Designing an antibody Fv against Trypanosoma dynein light chain roadblock

The starting design is an antibody Fv modelled against a helix and a neighbouring loop of its target, dynein light chain roadblock from Trypanosoma. Nothing was assayed: structures and effects on binding are all computed predictions.

Target: MTSERVESVLELITYTKGVAGAVVCNRNGEPIRDSFQDLDRNRAVAYSNMAADLARDAALLFSADESLDAVRVRSLNNEIIIKCHEEFLLVVIQELTK

Starting design: VH: QVQLQQSAAELARPGASVKMSCKASGYTNTVLVIHWIKQRPGQGLEWIGYIVIQTGNSEYNQKFRDKTTLTADKSSSTAYMQLSSLTSEDSAVYYCARLKFPHRSFDYWGQGTLVTVSA VL: QAVVTQESALTTSPGETVTLTCRSSTGAVTTSYWVNWVQEKPDHLFTGLIGGTSHRIPGVPARFSGSLIGDKAALTITGAQTEDEAIYFCALGKNHRWVFGGGTKLTVL

In silico complex, binder last:
């Protein structure tokens, strides 16, 4: 059930305009599912590790009573969104509008 | 086991429209992405477009954008394709196929719907 | 508009290894493409073989494999069988859009 729900969420996200990729990982930065090709597997690992570190550090900016909801990181051409769930992180890579 | 059952062959006159269906069954996925492919006699395959049944999101090959309309009925797991302003160039077999995430595999194909356009 | 090119015909024998190729007019077939291989048998019977460039679809015999070789995608049949006589199409996907090749007619004698 959870695995099929994760795949369905990723599949729908990839059909959203501007999305270049998506990864679901646990809070330790271990990838669970991704939208990348098998030959690009290292991308899923890299994004997962970085997302876990960013979410852990960003949570320190808020009180212990307030759960971190999301982290948004924007570069010139891309935005990376880390959505924080109880035991998982959803990482979405978006190309910014041209 | 997944099955894509397509509607029966169509015989039509030039200028008319036809609407064919592709009903999916035997699947457990919550997302179903149906692609449409054209095959004329002695020619290869042409990709027409796709529709995500659950959301209605669709994309078309530009060549077919003015020729085709893709729709879906989520409750019956059925995708539809309408061909308009038929000409002899539209005489072909039209297939639906499922594109399965995450590997983007065209794993299951319908049996095809033959469209014959004659005066 | 991209053109996807395949050998028009190939002949092999039972037990032989044969490789079909798939080339894009716009450049090398890289990991930026999603590659499919599909088999057509008489009477318009289509069966998926490979998706994601190298992922064998469940139920497909292990003798079928997909890869990238040089600047092309490839379907290799290791130990061809008489029932493998068919037309094989590749399809290249990018940005949710797809282009099919012209198909390769494989004859197994």
């Amino acid at each position: 059930m959870t695995s099929e729900r994760v795949e369905s969420v990723l599949e729908l996200i990839t059909y959203t305009k501007g999305v270049a990729g998506a990864v679901v990982c646990n809070r330790n930065g271990e990838p669970i599912r991704d939208s990348f090709q098998d030959l690009d597997r290292n991308r899923a690992v890299a994004y997962s590790n970085m997302a876990a570190d960013l979410a852990r550090d960003a949570a320190l900016l808020f009180s212990a009573d307030e759960s971190l909801d999301a982290v948004r990181v924007r570069s010139l051409n891309n935005e990376i969104i880390i959505k924080c769930h109880e035991e998982f992180l959803l990482v979405v890579i978006q190309e910014l509008t041209k | 086991q997944v099955q894509l059952q397509q509607s029966a062959a169509e015989l039509a006159r030039p200028g008319a429209s036809v609407k064919m269906s592709c009903k999916a069954s035997g699947y457990t996925n919550t997302v179903l992405v149906i692609h449409w492919i054209k095959q004329r006699p002695g020619q290869g395959l042409e990709w027409i477009g796709y529709i995500v049944i659950q959301t209605g999101n669709s994309e078309y090959n530009q060549k077919f954008r003015d020729k085709t309309t893709l729709t879906a009925d989520k409750s019956s797991s059925t995708a539809y394709m309408q061909l308009s302003s038929l000409t002899s160039e539209d005489s072909a077999v039209y297939y639906c196929a499922r594109l399965k995430f995450p590997h983007r595999s065209f794993d299951y194909w319908g049996q095809g719907t033959l469209v014959t356009v004659s005066a | 508009q991209a053109v996807v090119t395949q050998e028009s015909a190939l002949t092999t024998s039972p037990g032989e290894t044969v490789t079909l190729t798939c080339r894009s007019s716009t450049g090398a077939v890289t990991t930026s493409y999603w590659v499919n291989w599909v088999q057509e048998k008489p009477d318009h019977l289509f069966t998926g073989l490979i998706g994601g460039t190298s992922h064998r679809i469940p139920g497909v015999p292990a003798r079928f494999s997909g890869s990238l070789i040089g600047d092309k995608a490839a379907l290799t049949i290791t130990g061809a069988q008489t029932e493998d006589e068919a037309i094989y199409f590749c399809a290249l996907g990018k940005n949710h859009r797809w282009v099919f090749g012209g198909g390769t007619k494989l004859t197994v004698l």

Antibody residues are marked VH or VL and numbered sequentially along each chain; unmarked residues belong to the target. On the helix, VH T30 hydrogen-bonds to S8, and VH V31 rests against S8, E11 and L12. VH V33, VH Y50, VH V52 and VL H96 surround Y15, while VH F101 spans from L10 and E11 to S35 in the loop. Further along that loop, VL W34 covers F36 and Q37, and VL T31, VL Y33 and VL T53 hydrogen-bond to Q37. Each candidate is compared with the parent sequence, the best design so far.

1. Suppose someone swaps in VH F101→Y / VL S32→A. Would that be an upgrade for binding? Prediction: No, a downgrade. The tyrosine keeps the phenylalanine's contacts, reaches E7 and hydrogen-bonds to the D34 backbone, while the alanine gives up a faint contact with Q37. Burying a hydroxyl may cost more than its bond returns, but either swap could be responsible. The parent stays.

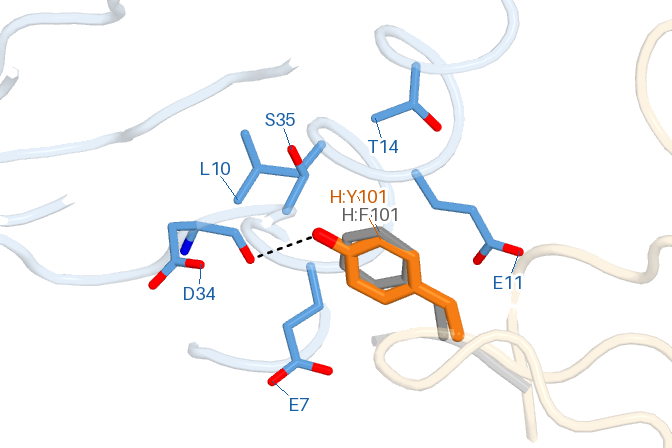
VH F101→Y near E7, L10, E11, D34 and S35, with the old side chain gray, the new one orange and target residues blue. In every panel, a dashed line is a polar contact in that particular model; a bond that most other predictions lack is treated as absent in the text.

2. Does the VH R104→F / VL G52→L candidate bind less or more avidly than the parent sequence? Prediction: Less avidly. VH position 104 remains marginal to the interface. The leucine in CDR-L2 settles against Q37, but the hydrogen bonds to Q37 from VL T31 and VL T53 disappear, suggesting that its bulk disturbs a polar arrangement. Neither swap is kept.

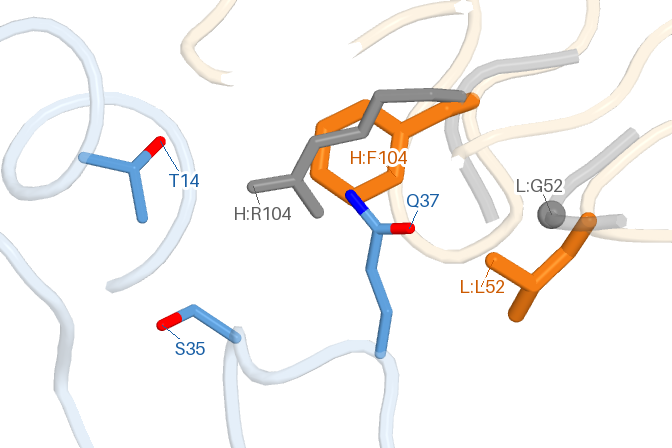
VH R104→F / VL G52→L with target T14, S35 and Q37.

3. How is binding affected by VH F101→G / VL S32→M? Prediction: Very negatively. Glycine trades the CDR-H3 ring's packing against L10, E11 and S35 for a backbone hydrogen bond to E11. The methionine only grazes Q37, as serine does, so losing the ring between helix and loop is the likelier cause. Both are dropped.

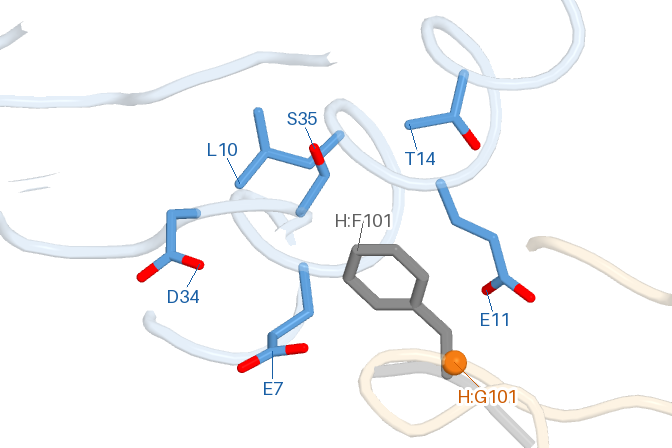
VH F101→G with target L10, E11 and S35.

4. Where does VH V31→E / VH R104→G / VL T31→R / VL S32→A land relative to the parent sequence? Prediction: Far below it. No reliable bound arrangement emerges, so the new contacts are unknown. The glutamate would put negative charge near E11, and the arginine replaces a compact residue beside Q37 and L39. Either might hurt, as might the other swaps. The parent stands.

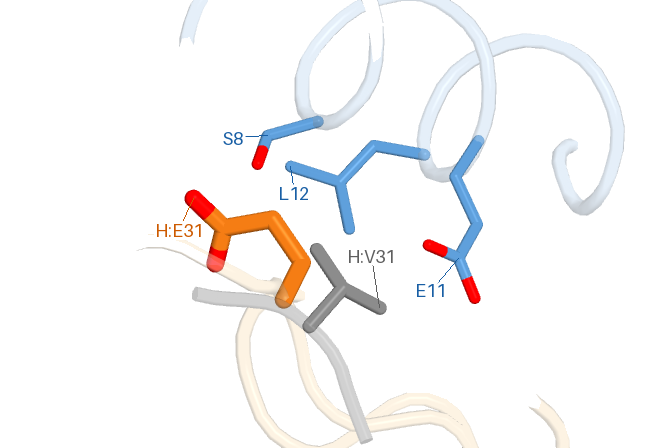
VH V31→E with target S8, E11 and L12.

5. Suppose the swaps are VH V31→A / VH R104→P. Is that an upgrade? Prediction: No, a large downgrade. The antibody cannot be placed with confidence. Alanine would shrink the surface that meets S8, E11 and L12, and proline could distort CDR-H3, even though the arginine it replaces only skims T14 and S35. Neither is carried forward.

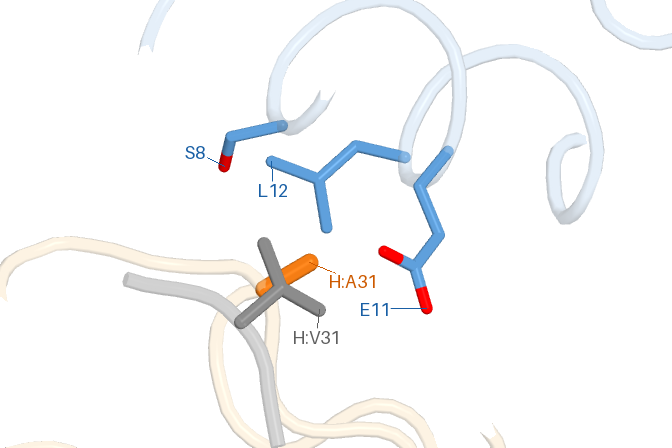
VH V31→A with target S8, E11 and L12.

6. Would you expect VH L99→R / VL T31→W to bind less or more avidly than the parent sequence? Prediction: Far less avidly. The complex is too uncertain to read. In the parent, VH L99 lies at the edge of E11 and Y15, and VL T31 fits against Q37 and L39. There may be no room for a long charged chain at the first site or a bulky ring at the second. Both are discarded.

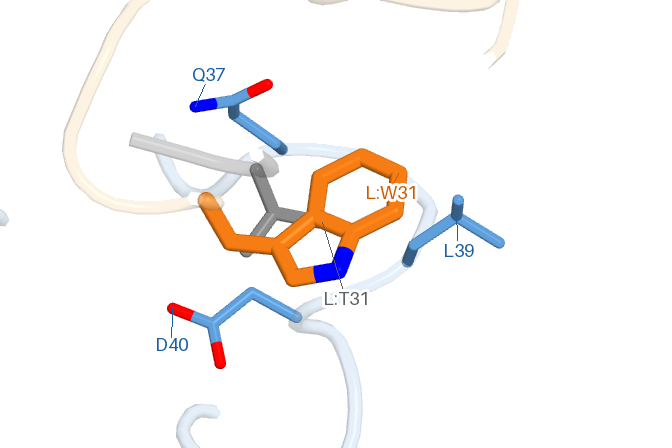
VL T31→W with target Q37, L39 and D40.

7. How does binding respond to VH P102→K / VL R97→H? Prediction: It doesn't, really. The proline brushes E7 and D34, and the lysine merely brushes E7, forming no salt bridge. VL position 97 has no lasting contact either way. Elsewhere, VH F101 gains T14 and VL T53 loses its bond to Q37. The parent is retained.

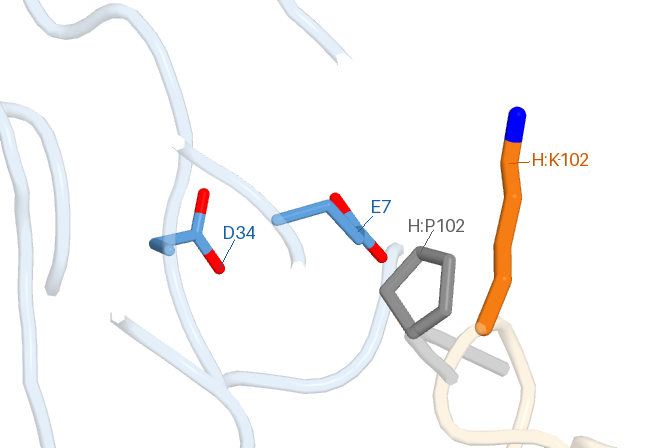
VH P102→K with target E7 and D34.

8. Where does VH L99→F / VL W34→H stand against the parent sequence? Prediction: Far below it. No dependable complex results. Histidine is smaller and more polar than the CDR-L1 tryptophan covering F36 and Q37, and phenylalanine may crowd the site near E11 and Y15. The two effects cannot be separated, and neither swap stays.

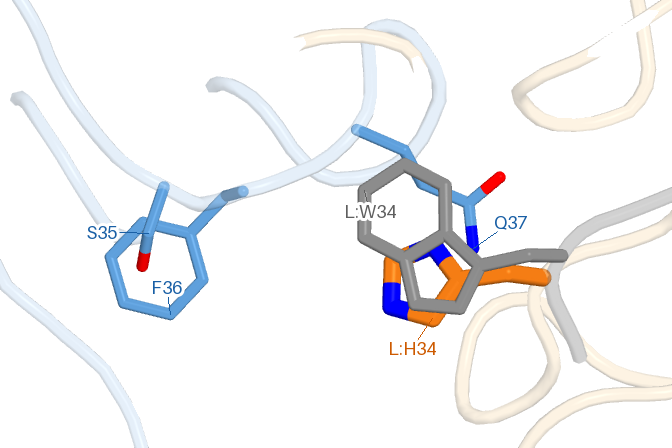
VL W34→H with target S35, F36 and Q37.

9. Suppose someone introduces VL S54→I / VL I57→V. Would that be an upgrade for binding? Prediction: Yes, an upgrade. The CDR-L2 serine has no lasting contact, whereas isoleucine packs against L39. VL position 57 stays out of the interface, so the new pairing of hydrophobic side chains is the plausible explanation, though it is not tested alone. Both swaps join the parent sequence.

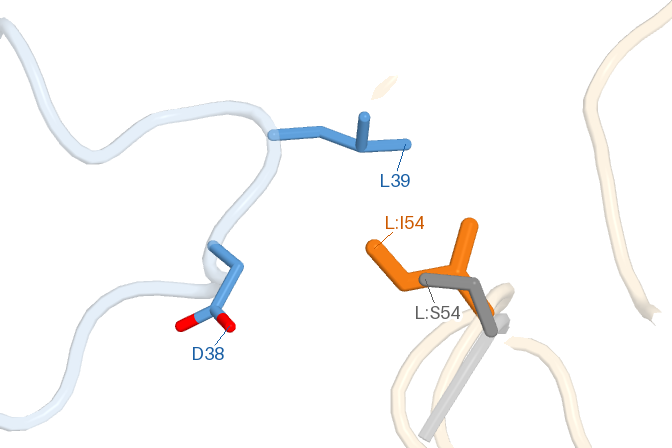
VL S54→I with target D38 and L39.

10. Does VH N57→E / VH P102→D bind less or more avidly than the parent sequence? Prediction: About equally avidly. Glutamate grazes Y15 just as asparagine does, and the aspartate loses the proline's slight touch on E7. Gains elsewhere at T14 and the S35 backbone may offset losses at Q37 and L39. The parent is unchanged.

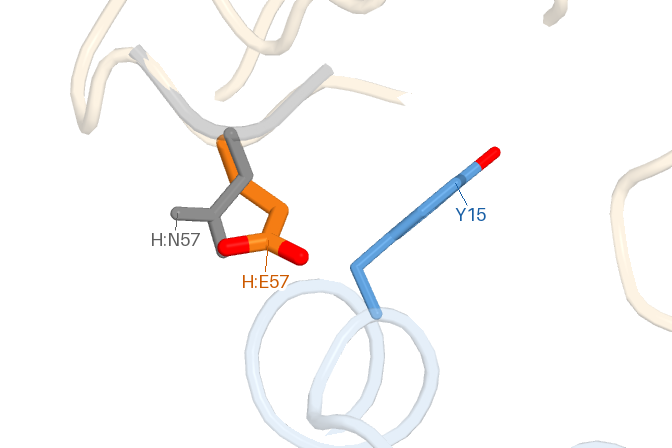
VH N57→E with target Y15.

11. How is binding affected by VH T55→V / VL W34→F? Prediction: Hardly at all. Valine in CDR-H2 meets L12 more fully than threonine does, while the smaller phenylalanine keeps Q37 but loses F36. VH R104 also gains a bond to the S35 backbone. These changes may cancel, and the swaps are not adopted.

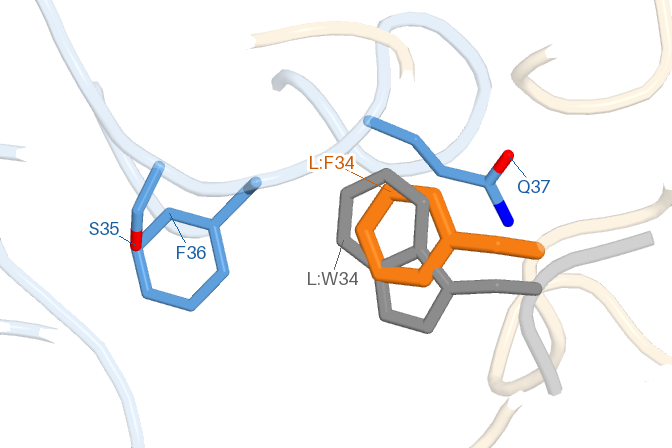
VL W34→F with target S35, F36 and Q37.

12. Where does VH N29→S / VH N57→E land relative to the parent sequence? Prediction: Above it. The serine in CDR-H1 gives up a marginal contact with E4, and the glutamate in CDR-H2 still only skims Y15. The contacts do not explain the gain. Both swaps are carried forward.

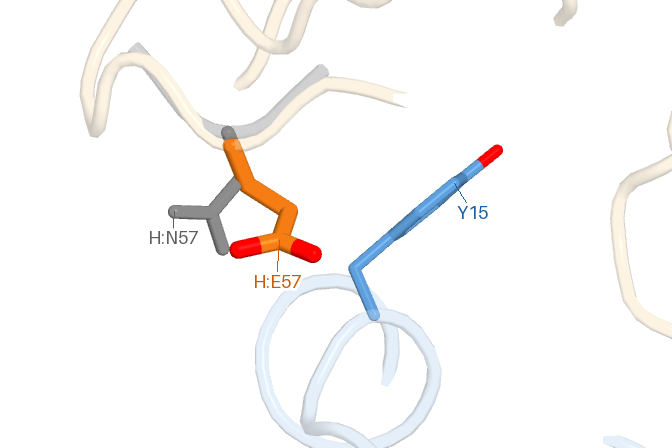
VH N57→E beside target Y15.

13. Suppose the candidate carries VH H103→Y / VH D107→E / VL Y33→H / VL H96→M. Is that an upgrade? Prediction: Yes, an upgrade. Where VH H103 hardly reaches D38, the longer tyrosine lies against Q37 and D38 and hydrogen-bonds to D38. The methionine keeps the packing on T14 and Y15 without the bond to the T14 backbone. VL H33 lacks its predecessor's backbone bond to Q37, and VH E107 stays out of contact. Elsewhere, VH S29 and the VH T30 backbone gain bonds to S8, and VH H35 gains one to Y15, while VH V31 lets go of E11, VH V52 of Y15 and VL H55 of D38. Tyrosine's ring and hydroxyl seem well suited to this polar loop, but no swap can be credited alone. All four enter the parent sequence.

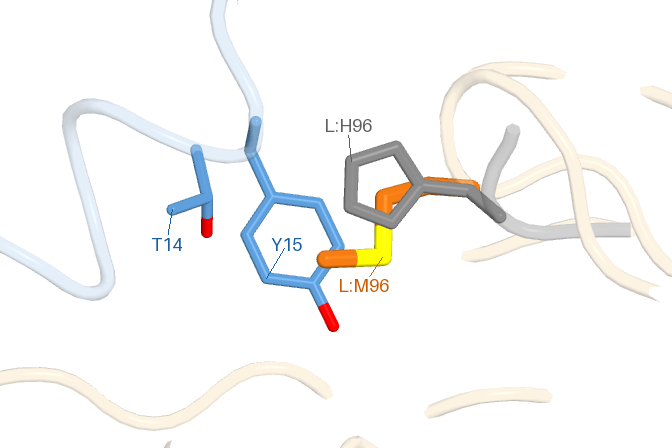
VL H96→M with target T14 and Y15.

14. Would VH T28→D / VH F101→L / VL T31→Y / VL I54→E bind less or more avidly than the parent sequence? Prediction: Far less avidly. No trustworthy placement is found. The new acids would sit near E4 and D38, inviting repulsion. Leucine removes the ring between helix and loop, and tyrosine replaces a threonine that now bonds to both Q37 and D40. Any of these could contribute, and none is kept.

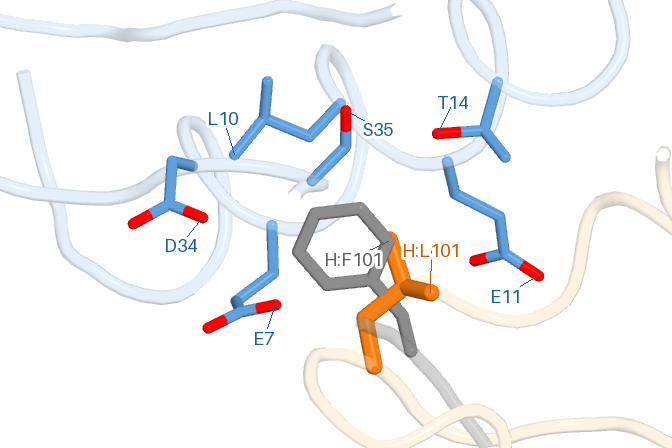
VH F101→L with target E7, L10, E11 and S35.

15. How does VH H35→M / VL H55→Y affect binding? Prediction: Negatively. Methionine loses the histidine's hydrogen bond to Y15, and the tyrosine loses a faint contact with D38. VH Y50 also leaves Y15, and VH S29 and the VH T30 backbone release S8, although VH V31 regains E11. A polar partner for Y15 may help seat the whole helix. The parent stays.

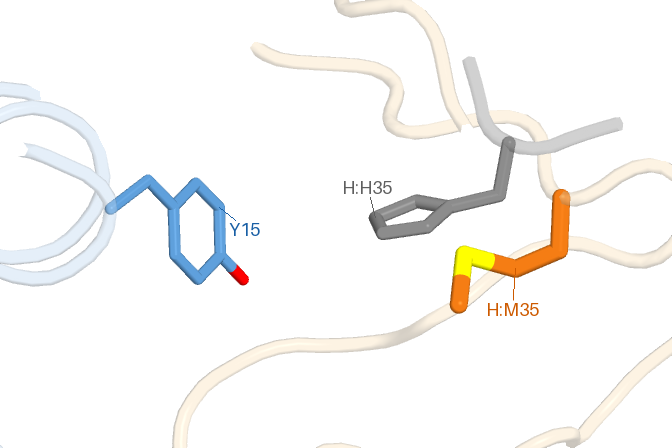
VH H35→M with target Y15.

16. Where does VH V33→N / VH Y103→R stand against the parent sequence? Prediction: Far below it. Asparagine stays against Y15 and adds hydrogen bonds to E11 and Y15, while arginine forms a salt bridge with D38 but loses the tyrosine's packing on Q37 and D38. Some helix packing returns, and the VH T30 backbone loses S8. The contacts alone do not explain so large a drop; perhaps the new polar groups shed water at too high a cost. Both swaps are dropped.

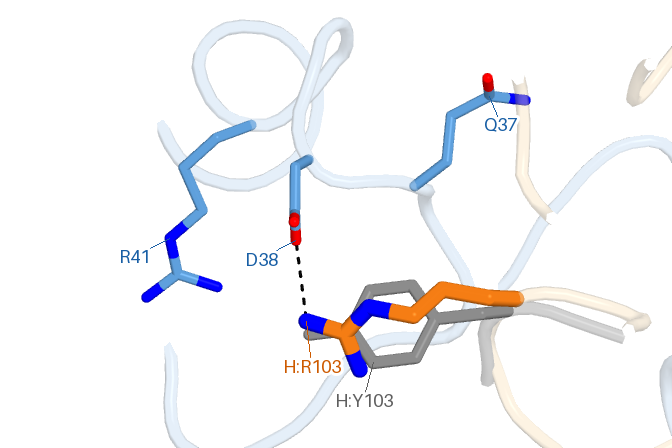
VH Y103→R with target Q37, D38 and R41.

17. Suppose someone swaps in VH F101→L / VL T31→S. Would that be an upgrade? Prediction: No, a large downgrade. The bound arrangement becomes uncertain. Both swaps look conservative, yet leucine lacks the flat face that meets E7, L10, E11 and S35, and serine lacks a methyl group that may help threonine fit against Q37, L39 and D40. The parent stands.

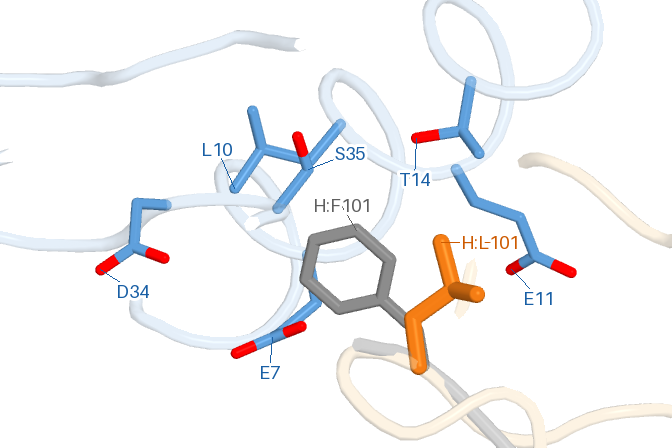
VH F101→L among target E7, L10, E11 and S35.

18. Does VH T30→S / VH F101→W / VL T53→D / VL H55→W bind less or more avidly than the parent sequence? Prediction: Far less avidly. Without a reliable complex, the reasons are tentative. Tryptophan may overfill the VH F101 site, and aspartate replaces a partner of Q37 and L39 with a charge beside an acidic loop. The swaps near S8 and D38 could also matter. None is adopted.

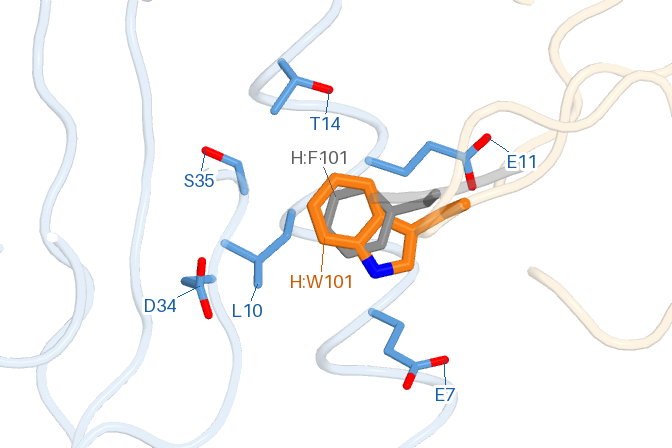
VH F101→W with target E7, L10, E11 and S35.

The best design overall is candidate 13, predicted to be far better than the start, with a confidently modelled interface. It carries VH N29→S / VH N57→E / VH H103→Y / VH D107→E / VL Y33→H / VL S54→I / VL I57→V / VL H96→M.

Final design: VH: QVQLQQSAAELARPGASVKMSCKASGYTSTVLVIHWIKQRPGQGLEWIGYIVIQTGESEYNQKFRDKTTLTADKSSSTAYMQLSSLTSEDSAVYYCARLKFPYRSFEYWGQGTLVTVSA VL: QAVVTQESALTTSPGETVTLTCRSSTGAVTTSHWVNWVQEKPDHLFTGLIGGTIHRVPGVPARFSGSLIGDKAALTITGAQTEDEAIYFCALGKNMRWVFGGGTKLTVL

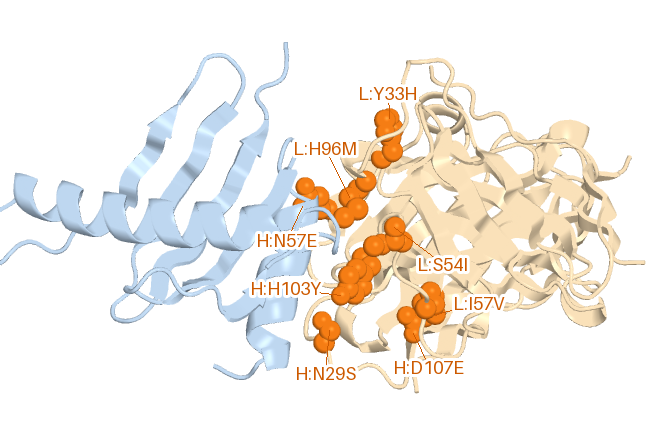
The final complex, with the target pale blue, the binder pale orange and side chains that differ from the start as orange spheres.

Along the target's helix, the predictions favor small hydroxyl residues at VH 29 and 30 for S8, and valine at VH 31 against L12. Around Y15 they favor packing from VH V33, VH Y50 and VL M96, with a hydrogen bond from VH H35. Between helix and loop they favor phenylalanine at VH 101: every candidate replacing it fares worse, though always alongside other swaps. On the loop, they favor tyrosine at VH 103 for Q37 and D38, threonines at VL 31 and 53 to bond with Q37, tryptophan or perhaps phenylalanine at VL 34, and a hydrophobic side chain at VL 54 against L39. They argue against crowding Q37, placing acids against the target's acidic residues, and trading close packing for extra polar bonds.